# Substitutions in a minibinder against BH0976

The target was the BH0976 protein from Halalkalibacterium halodurans.

Target sequence: MSDYSSRINALNREIGVLNDAISVAQSRRQELAETRRQLVTGKSQLSTDKELIKKPETGEPGSIGTHASNHEGAERSMVLKGHEDLPVQVQEMIDAIDSERDRLQDRIDGHRRSISSKRNTIRHLRERQRIENARKGS

Starting minibinder sequence: MLSKKIKEFLLERAKILLKLIFRLSDLLDYPIFKEKNKSKKEIAKDIKKYLKEKFGFSDEAADFIKKLYKLYYGVEE

In silico complex, binder last:
Amino acid sequence: MSDYSSRINALNREIGVLNDAISVAQSRRQELAETRRQLVTGKSQLSTDKELIKKPETGEPGSIGTHASNHEGAERSMVLKGHEDLPVQVQEMIDAIDSERDRLQDRIDGHRRSISSKRNTIRHLRERQRIENARKGS
Amino acid sequence: MLSKKIKEFLLERAKILLKLIFRLSDLLDYPIFKEKNKSKKEIAKDIKKYLKEKFGFSDEAADFIKKLYKLYYGVEE
């Protein structure tokens, strides 16, 4: 028995490893997409929350958060500052997700090219085996 | 002191945002959160570092998220 069988078996095992790597990368891309959607929602909610924080609580007589407390005013200003800056930073997290999803797609594409190349080699080796088997049988 | 209504909003947002930050740290394979047995105080410091280093957060924005983490988990100083 020639070496063709052993080489084909090794290539098939390598293809299996690459297919598993593709599956892992695809699952990770999906998890990142889900996280991205949640961050987009969270970014939008920060804007809504900022508007609620800006307004004094209306209709509540004797509200502690009105002109009666300099500490609550300073605390509110600090919270508003954070809410003004944070949507830009959340967008940077969204952009980092997009970059990672692209990197994972490039990895998937590379694995697919490698699988295609290995399948071509297997076809070549199988043809050489058929030719050798026919020669020996004659 | 923030009003009770505003604190409730902040706690809800902190919970959601912090879960997303930790999930993203895992998905991006950032090792700063992989150590076992970190205290919540140590995690709060790591959050600020992670946000600045990985995402380029300003000092003020990263510190705000650290403060939200402390508020959500009841961590002092």
């Amino acid at each position: 028995m020639s070496d063709y069988s052993s080489r084909i078996n090794a290539l098939n095992r390598e293809i299996g490893v690459l297919n598993d790597a593709i599956s892992v990368a695809q699952s990770r891309r999906q998890e990142l997409a889900e996280t991205r959607r949640q961050l987009v929602t969270g970014k939008s909610q920060l804007s809504t929350d900022k508007e609620l924080i800006k307004k004094p609580e209306t209709g509540e007589p004797g509200s502690i958060g009105t002109h009666a407390s300099n500490h609550e005013g300073a605390e509110r200003s600090m919270v508003l500052k954070g809410h003004e800056d944070l949507p830009v930073q959340v967008q940077e997290m969204i952009d980092a997700i997009d970059s990672e999803r692209d990197r994972l797609q490039d990895r998937i594409d590379g694995h697919r090219r490698s699988i295609s190349s290995k399948r071509n080699t297997i076809r070549h080796l199988r043809e050489r085996q058929r030719i050798e088997n026919a020669r020996k049988g004659s | 002191m923030l009003s009770k209504k505003i604190k409730e909003f902040l706690l809800e947002r902190a919970k959601i945002l912090l879960k997303l930050i930790f999930r993203l740290s895992d998905l991006l394979d950032y090792p700063i959160f992989k150590e076992k047995n970190k205290s919540k105080k140590e995690i709060a410091k790591d959050i600020k570092k992670y946000l600045k280093e990985k995402f380029g957060f300003s000092d003020e924005a990263a510190d705000f998220i650290k403060k939200l983490y402390k508020l959500y988990y009841g961590v002092e100083e």

All structures and binding changes described here came from computational prediction rather than measurement.

Step 1. Engineered into the starting binder, the Phe55Leu/Ala61Ser substitutions were predicted to loosen binding. Phe55, in the binder's second helix, had rested against the target's Met93 and Ala96, while Ala61, in the third helix, lay against the target's Gln89. The variant could not be placed reliably, so its new contacts were unknown. Leucine offers less surface than phenylalanine and serine adds polarity, so either could have contributed.

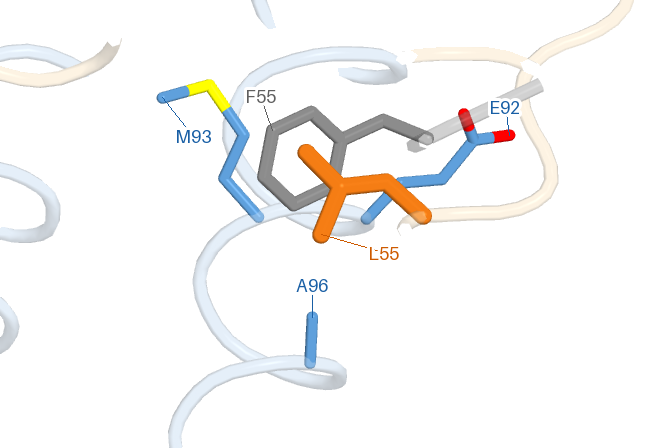
Phe55Leu beside Glu92, Met93 and Ala96, with the old side chain in gray, the new one in orange and target residues in blue. The close-ups each come from a single predicted structure, whose polar contacts are dashed; the text follows the consensus of the predictions, so the two can differ.

Step 2. For Leu17Tyr/Phe57Ile, the prediction was strongly unfavorable. Leu17, in the binder's first helix, had only grazed the target's Leu39, Leu86 and Val90. Phe57, in the loop between the binder's second and third helices, had leaned on the target's Gln89 and Met93. No dependable complex emerged. A bulky, hydroxyl-bearing ring may have fitted poorly among nonpolar neighbors, or isoleucine may have covered too little of the surface beneath the loop.

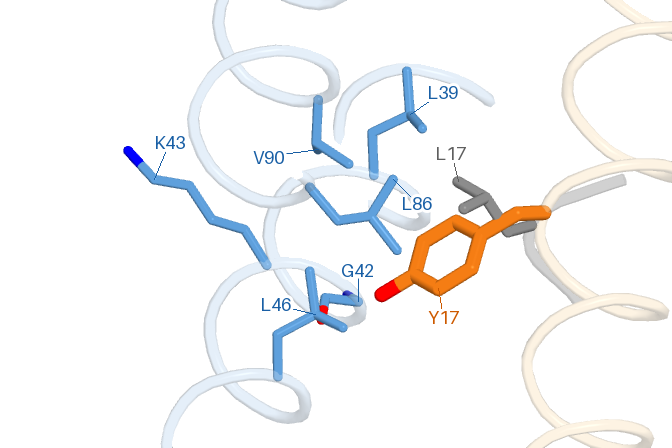
Leu17Tyr with target residues Leu39, Gly42, Lys43, Leu46, Leu86 and Val90.

Step 3. Once Leu10Phe/Arg23Met/Leu27Ile/Phe57Ala were in the sequence, predicted affinity was much lower. The binder's Arg23 had formed a salt bridge with the target's Glu34 and a hydrogen bond with Thr35, and methionine could reproduce neither. Leu27 had nestled against the target's Arg28, Glu31 and Leu32, and Leu10 had brushed its Val79 and His83. Alanine also stripped the ring from binder position 57. With the new arrangement uncertain, no single cause could be identified.

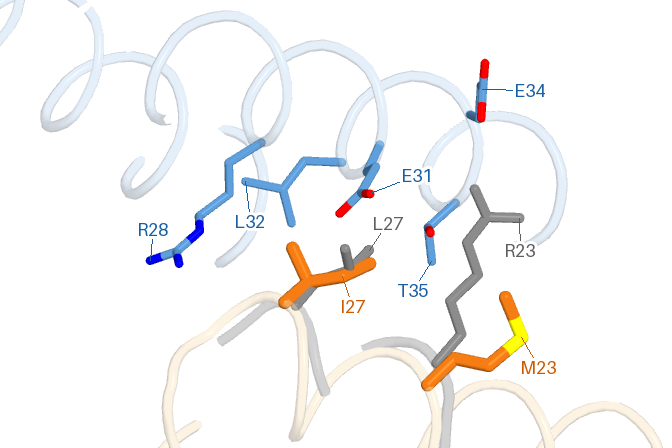
Leu27Ile and Arg23Met with target residues Arg28, Glu31, Leu32, Glu34 and Thr35.

Step 4. The computed effect of Ile21Phe was unfavorable for binding. Ile21, in the binder's first helix, had sat against the target's Met93, as had the binder's Leu24, Phe55 and Phe57. The model could not settle on a position for the variant. Since the side chain remained hydrophobic, shape was the likelier problem: another ring may not have fitted around that methionine.

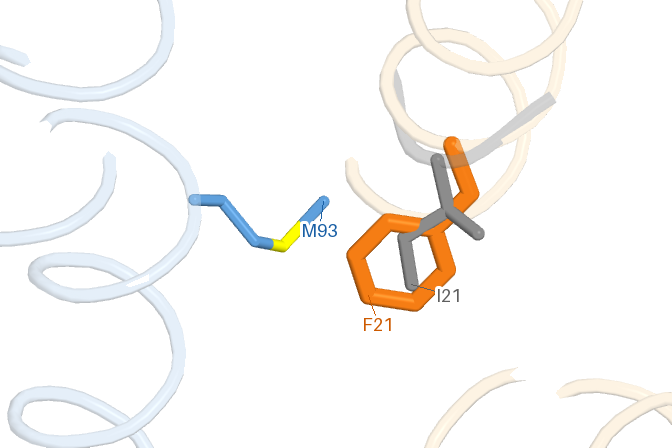
Ile21Phe beside the target's Met93.

Step 5. Built into the working design, still the starting sequence, Leu2His/Arg13Gln/Ala61His/Phe64Tyr was predicted to weaken binding. The binder's Arg13 had paired with the target's Asp49, a salt bridge that neutral glutamine could not keep. Near the binder's N-terminus, Leu2 had contacted the target's Glu75, Arg76 and Val79. In its third helix, Ala61 had met the target's Gln89, and Phe64 its Gly82 and Leu86. The resulting pose was unreliable, and the substitutions could not be judged separately.

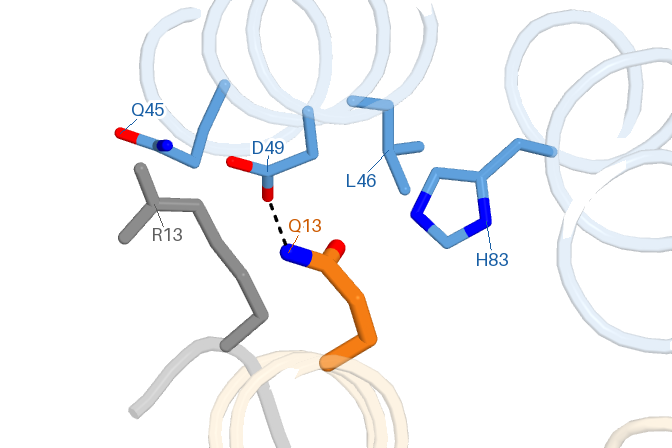
Arg13Gln with target residues Gln45, Leu46, Asp49 and His83.

Step 6. Phe55Leu alone was unfavorable in the prediction. This separated it from the serine of step 1 and showed that the leucine was enough to cause a decline. Its contacts again could not be established, but a reasonable inference was that the target's Met93 and Ala96 were better covered by a broad, flat ring than by a smaller branched chain.

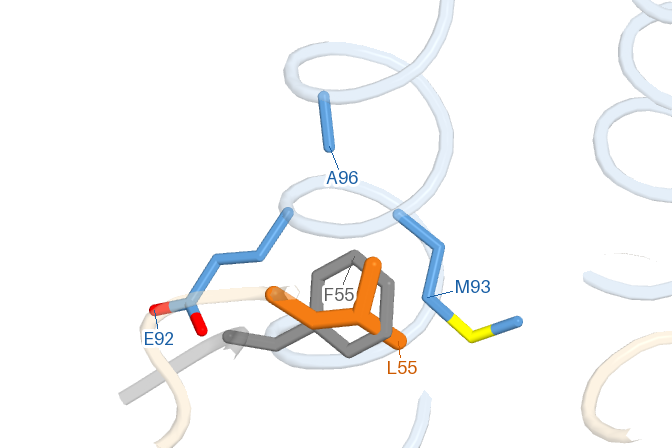
Phe55Leu with target residues Glu92, Met93 and Ala96.

Step 7. With Phe55Glu/Ile65Thr in place, expected affinity fell sharply. Both substitutions made nonpolar contacts more polar: the binder's Phe55 had covered the target's Met93 and Ala96, and Ile65, in its third helix, had met the target's Leu86. No trustworthy pose was found. Burying a carboxylate is costly, perhaps more so near the target's Glu92, and threonine offers less hydrophobic surface than isoleucine.

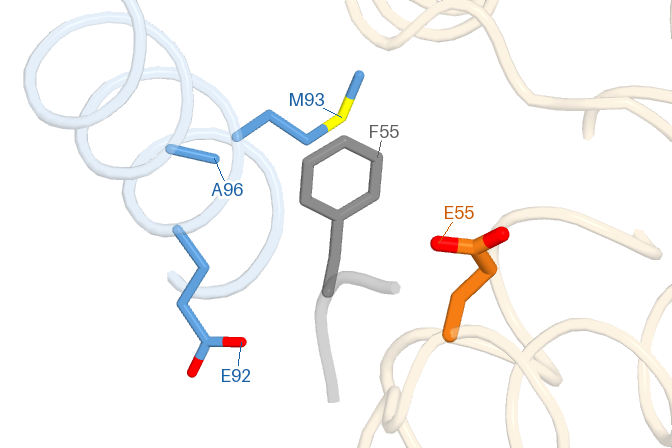
Phe55Glu, superimposed on the earlier design's pose, with target residues Glu92, Met93 and Ala96.

Step 8. The modelled effect of Leu20Lys/Ala61Ser was strongly unfavorable for binding. Leu20, in the binder's first helix, had lain against the target's Gln38 and Leu39, and lysine may have brought a charge where it could not easily stay solvated. The variant's placement was doubtful, however, and the accompanying serine, which replaced the alanine facing the target's Gln89, was never tested alone.

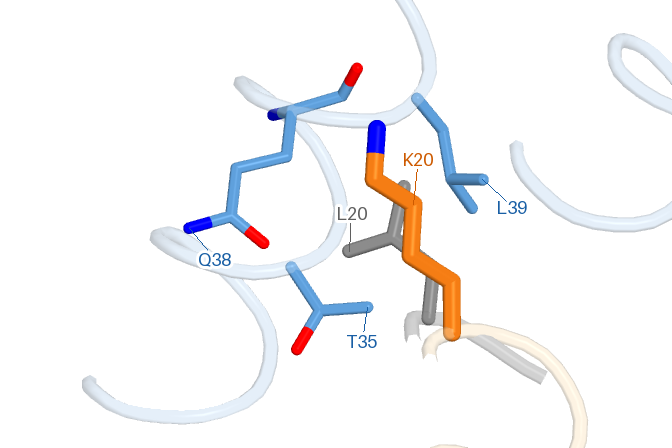
Leu20Lys with target residues Thr35, Gln38 and Leu39.

Step 9. Introduced into the working design, Leu17Ile/Phe55Met was predicted to loosen binding greatly. Both substitutions kept hydrophobic character, yet the complex could no longer be modelled with confidence. Methionine, like leucine and glutamate before it, removed the ring facing the target's Met93 and Ala96. Isoleucine branches closer to the backbone than leucine, which may have disturbed the binder's first helix near the target's Leu39, Leu86 and Val90.

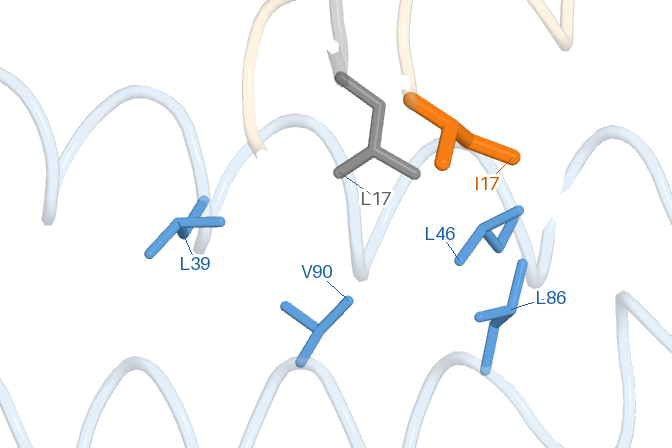
Leu17Ile with target residues Leu39, Leu46, Leu86 and Val90.

Step 10. For Glu12Lys/Phe64Tyr, the prediction was favorable, and this variant became the working design. The binder's Tyr64 kept the phenylalanine's contacts with the target's Gly82 and Leu86, and now also lay against His83 and hydrogen-bonded to it. Binder position 12 made no lasting target contact with either side chain. The hydroxyl was therefore the more visible explanation, though the charge reversal could have contributed. The same tyrosine had appeared in step 5, where its companions may have masked any benefit.

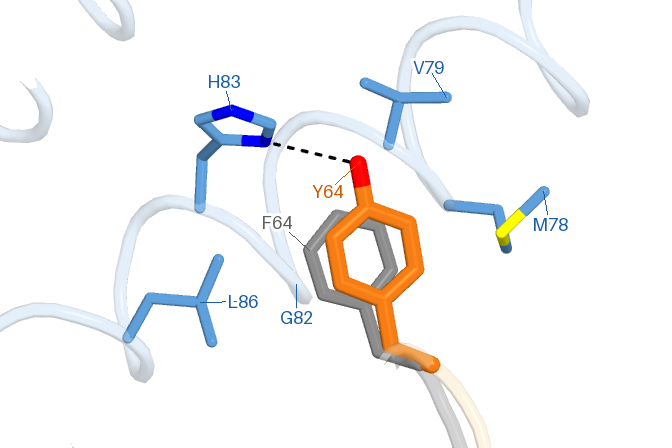
Phe64Tyr with target residues Met78, Val79, Gly82, His83 and Leu86.

Step 11. Once Leu27Phe/Leu28Tyr were in the sequence, computed affinity was far lower. These leucines closed the binder's first helix. Leu27 had fitted against the target's Arg28, Glu31 and Leu32, with a backbone hydrogen bond to Arg28, while Leu28 had touched the target's Glu100. The variant had no well-defined placement. Adjacent aromatic rings may have been too bulky for this end of the interface.

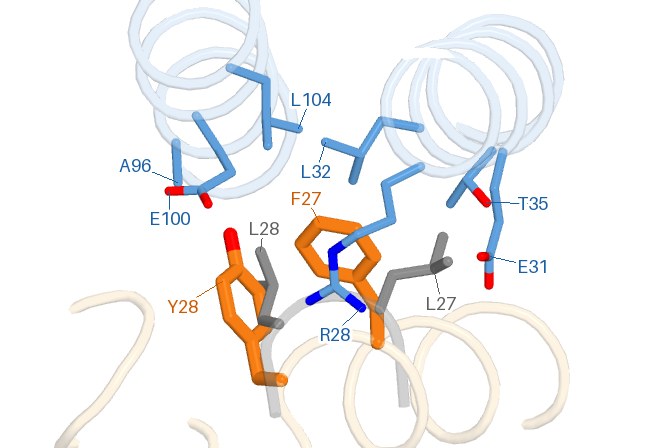
Leu27Phe and Leu28Tyr with target residues Arg28, Glu31, Leu32, Thr35, Ala96, Glu100 and Leu104.

Step 12. The predicted effect of Leu17Ile/Arg23Glu/Leu28Phe/Glu60Gln was strongly unfavorable. In the working design, the binder's Arg23 now paired with the target's Glu31, so glutamate would have turned an attraction into a likely repulsion. The other substitutions altered Leu28's contact with the target's Glu100, Leu17's light contacts with its nonpolar residues, and Glu60's glancing approach to its Lys81. The charge reversal was a plausible cause, but the uncertain structure could not confirm it.

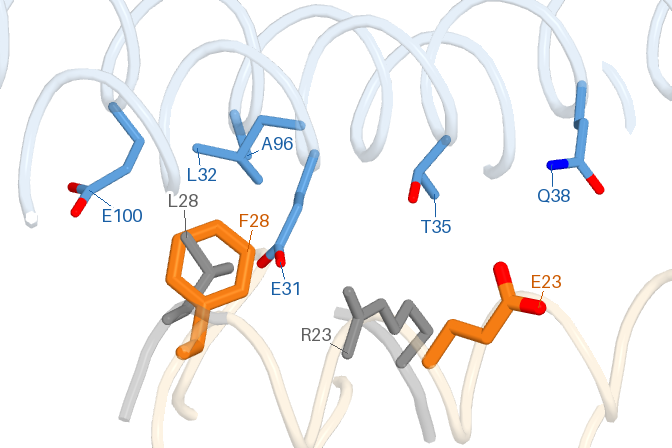
Leu28Phe and Arg23Glu with target residues Glu31, Leu32, Thr35, Gln38, Ala96 and Glu100.

Step 13. Engineered into the working design, Phe57Trp was predicted to tighten binding greatly, and it was carried forward. Phenylalanine in this binder loop had reached the target's Gln89 and Met93. Tryptophan kept those contacts, extended to Leu86 and Val90, and formed a hydrogen bond with the backbone of Gln89. Here the gain belonged to a single substitution, probably because the indole combines a larger nonpolar face with an NH donor. That reading also fitted the declines accompanying isoleucine and alanine at this position.

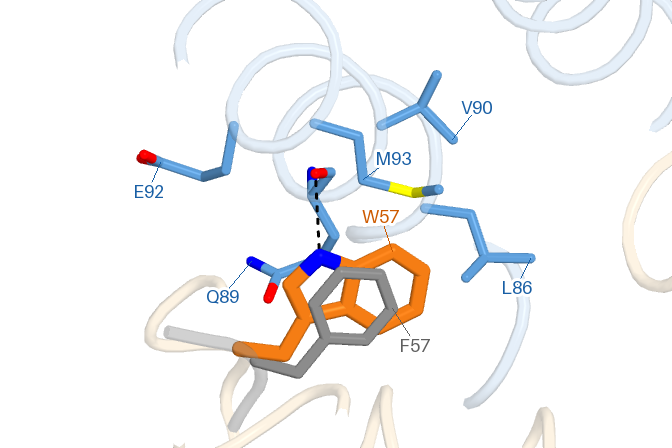
Phe57Trp with target residues Leu86, Gln89, Val90, Glu92 and Met93.

Step 14. For Leu10Trp/Lys19His/Leu24Phe/Leu28Asn, the computed result was strongly unfavorable. Along the binder's first helix, Leu10 had by now settled against the target's Val79 and His83, Leu24 lay against its Met93 and Ile97, and Leu28 against its Glu100. Lys19 had no persistent partner. The new complex was poorly determined. Larger rings may have crowded the sites of Leu10 and Leu24, while asparagine gave up the nonpolar surface of Leu28.

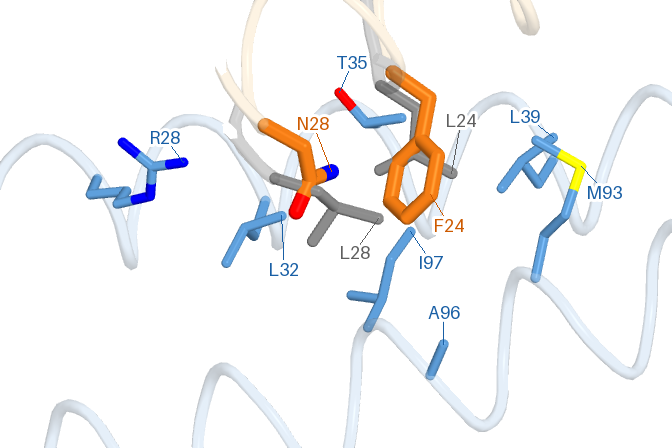
Leu24Phe and Leu28Asn with target residues Arg28, Leu32, Thr35, Leu39, Met93, Ala96 and Ile97.

Step 15. With Glu60Asn in the sequence, predicted affinity was essentially unchanged, and the working design stayed as it was. Glu60, in the binder's third helix, had made no consistent target contact in that design, and asparagine only skimmed the target's Lys81. The negative charge at this peripheral position apparently mattered little.

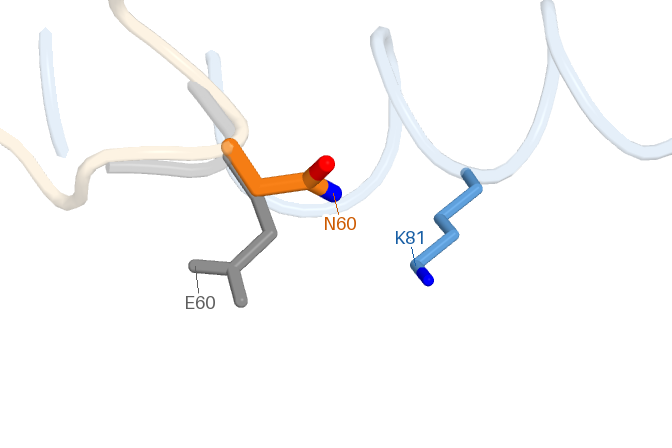
Glu60Asn beside the target's Lys81.

Step 16. The expected effect of Leu20Ile/Leu24Gln was strongly unfavorable for binding. The binder's Leu20 had met the target's Gln38 and Leu39, and Leu24 its Met93 and Ile97, so one face of the first helix spanned both stretches of the target. The variant could not be positioned with any certainty. Glutamine would have put a polar amide against hydrophobic partners, and isoleucine's different branching may also have spoiled the fit.

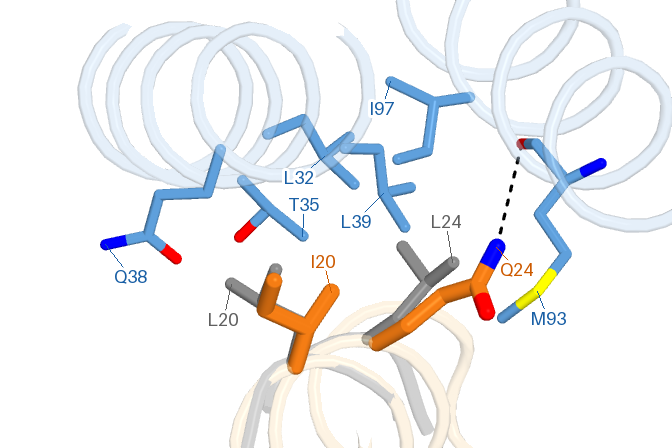
Leu24Gln and Leu20Ile with target residues Leu32, Thr35, Gln38, Leu39, Met93 and Ile97.

Step 17. Added to the working design, Phe9Ile/Asp26Glu/Glu60Asn/Lys67Phe was predicted to tighten binding, and all were kept. The binder's Ile9 contacted the target's Asp49, Leu52 and Ile53, just as phenylalanine had. Glu26, like the aspartate, only grazed the target's Arg28, Asn60 skimmed its Lys81, and Phe67 found no regular partner. The changes appeared elsewhere: the binder's Lys5 gained a hydrogen bond to the backbone of the target's Leu52, Ile6 met Arg76, and Arg13 hydrogen-bonded to Gln45. Meanwhile, Leu2 lost contact with the target's Val79, and Arg13 lost its packing against Asp49 while keeping the salt bridge. A smaller side chain at position 9 may have let the helix reseat, but no substitution could be credited individually.

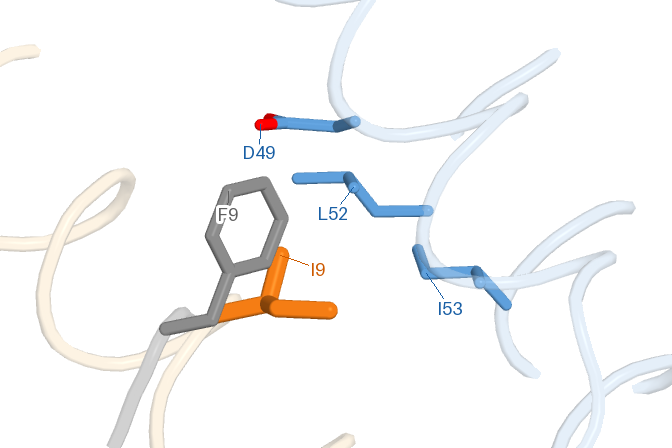
Phe9Ile with target residues Asp49, Leu52 and Ile53.

Step 18. For Leu17Phe, the prediction was unfavorable. The binder's leucine had only brushed the target's Leu46 and Leu86, whereas phenylalanine pressed against Leu39, Gly42, Leu46 and Val90. Nearby, the binder's Arg13 regained packing against the target's Asp49 but lost it against Leu46. The richer contacts did not explain the decline. Perhaps the ring filled the space at the expense of the surrounding fit, a reminder that more contact need not improve a design.

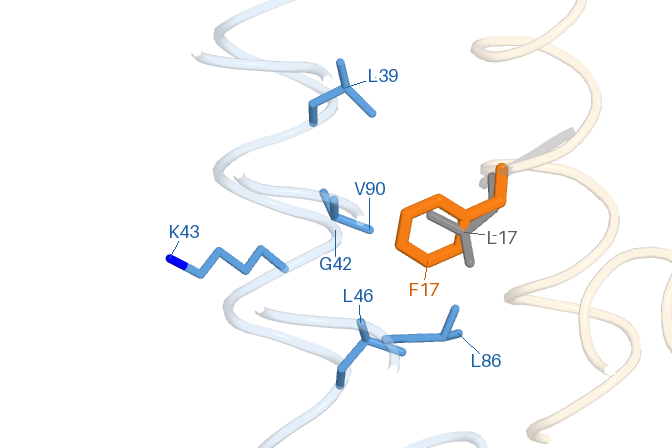
Leu17Phe with target residues Leu39, Gly42, Lys43, Leu46, Leu86 and Val90.

Step 19. Once Leu17Phe/Asp63Glu were in the sequence, modelled affinity was much lower. The binder's Phe17 now met only the target's Gly42 and Leu46, and neither acid at binder position 63 engaged the target. The binder's Lys5 lost its hydrogen bond to the target's Leu52, Ile6 left Arg76, and Ile9 left Ile53. New contacts from Leu2, Ser3 and Arg13 to the target's Arg76, Glu57 and Asp49, respectively, evidently did not compensate. Why Asp63Glu deepened the decline was unclear.

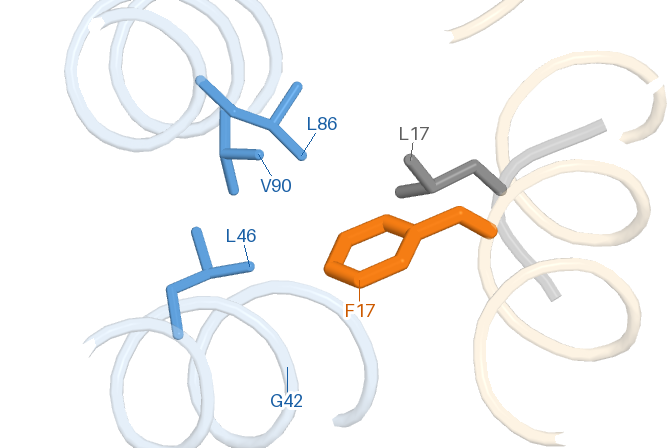
Leu17Phe with target residues Gly42, Leu46, Leu86 and Val90.

The best design overall came from step 17. It carried Phe9Ile/Glu12Lys/Asp26Glu/Phe57Trp/Glu60Asn/Phe64Tyr/Lys67Phe, had a confidently modelled interface, and was predicted to bind far better than the starting binder.

Final sequence: MLSKKIKEILLKRAKILLKLIFRLSELLDYPIFKEKNKSKKEIAKDIKKYLKEKFGWSDNAADYIKFLYKLYYGVEE

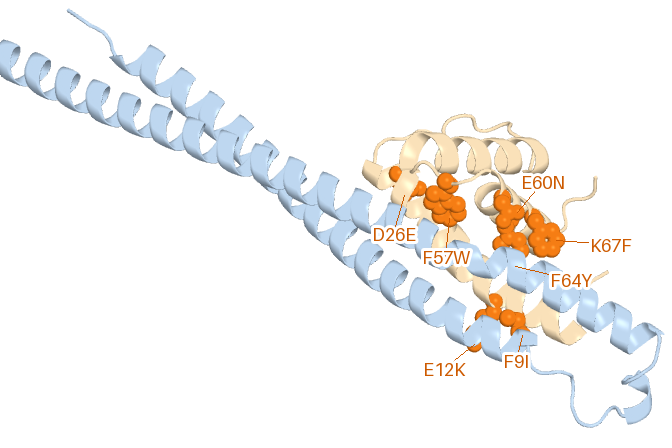
The whole final complex, with the target in pale blue, the binder in pale orange and side chains that differ from the start as orange spheres.

Taken together, the predictions favored aromatic side chains over the target helix running from Gly82 to Ala96. The clearest preference was for tryptophan at binder position 57, covering the target's Leu86, Gln89 and Met93 and bonding to the Gln89 backbone. Phenylalanine was favored at binder position 55, over the target's Met93 and Ala96, and probably tyrosine at 64, with its hydrogen bond to the target's His83. The binder's Ala61 and Ile65 completed this face.

Along the binder's first helix, the predictions favored aliphatic side chains: isoleucine at 9 and 21, and leucine at 10, 17, 20, 24, 27 and 28. Arginines at 13 and 23 supplied salt bridges to the target's Asp49 and Glu31. Binder position 60 tolerated a neutral amide in place of its acid.

The changes most clearly disfavored were phenylalanine at binder positions 17 or 21 and leucine at 55. On the weaker evidence of combined substitutions, the predictions also argued against shrinking the side chain at 57, removing either arginine, adding rings at 10, 24, 27 or 28, and placing polar or charged groups at 20, 24, 55 or 65.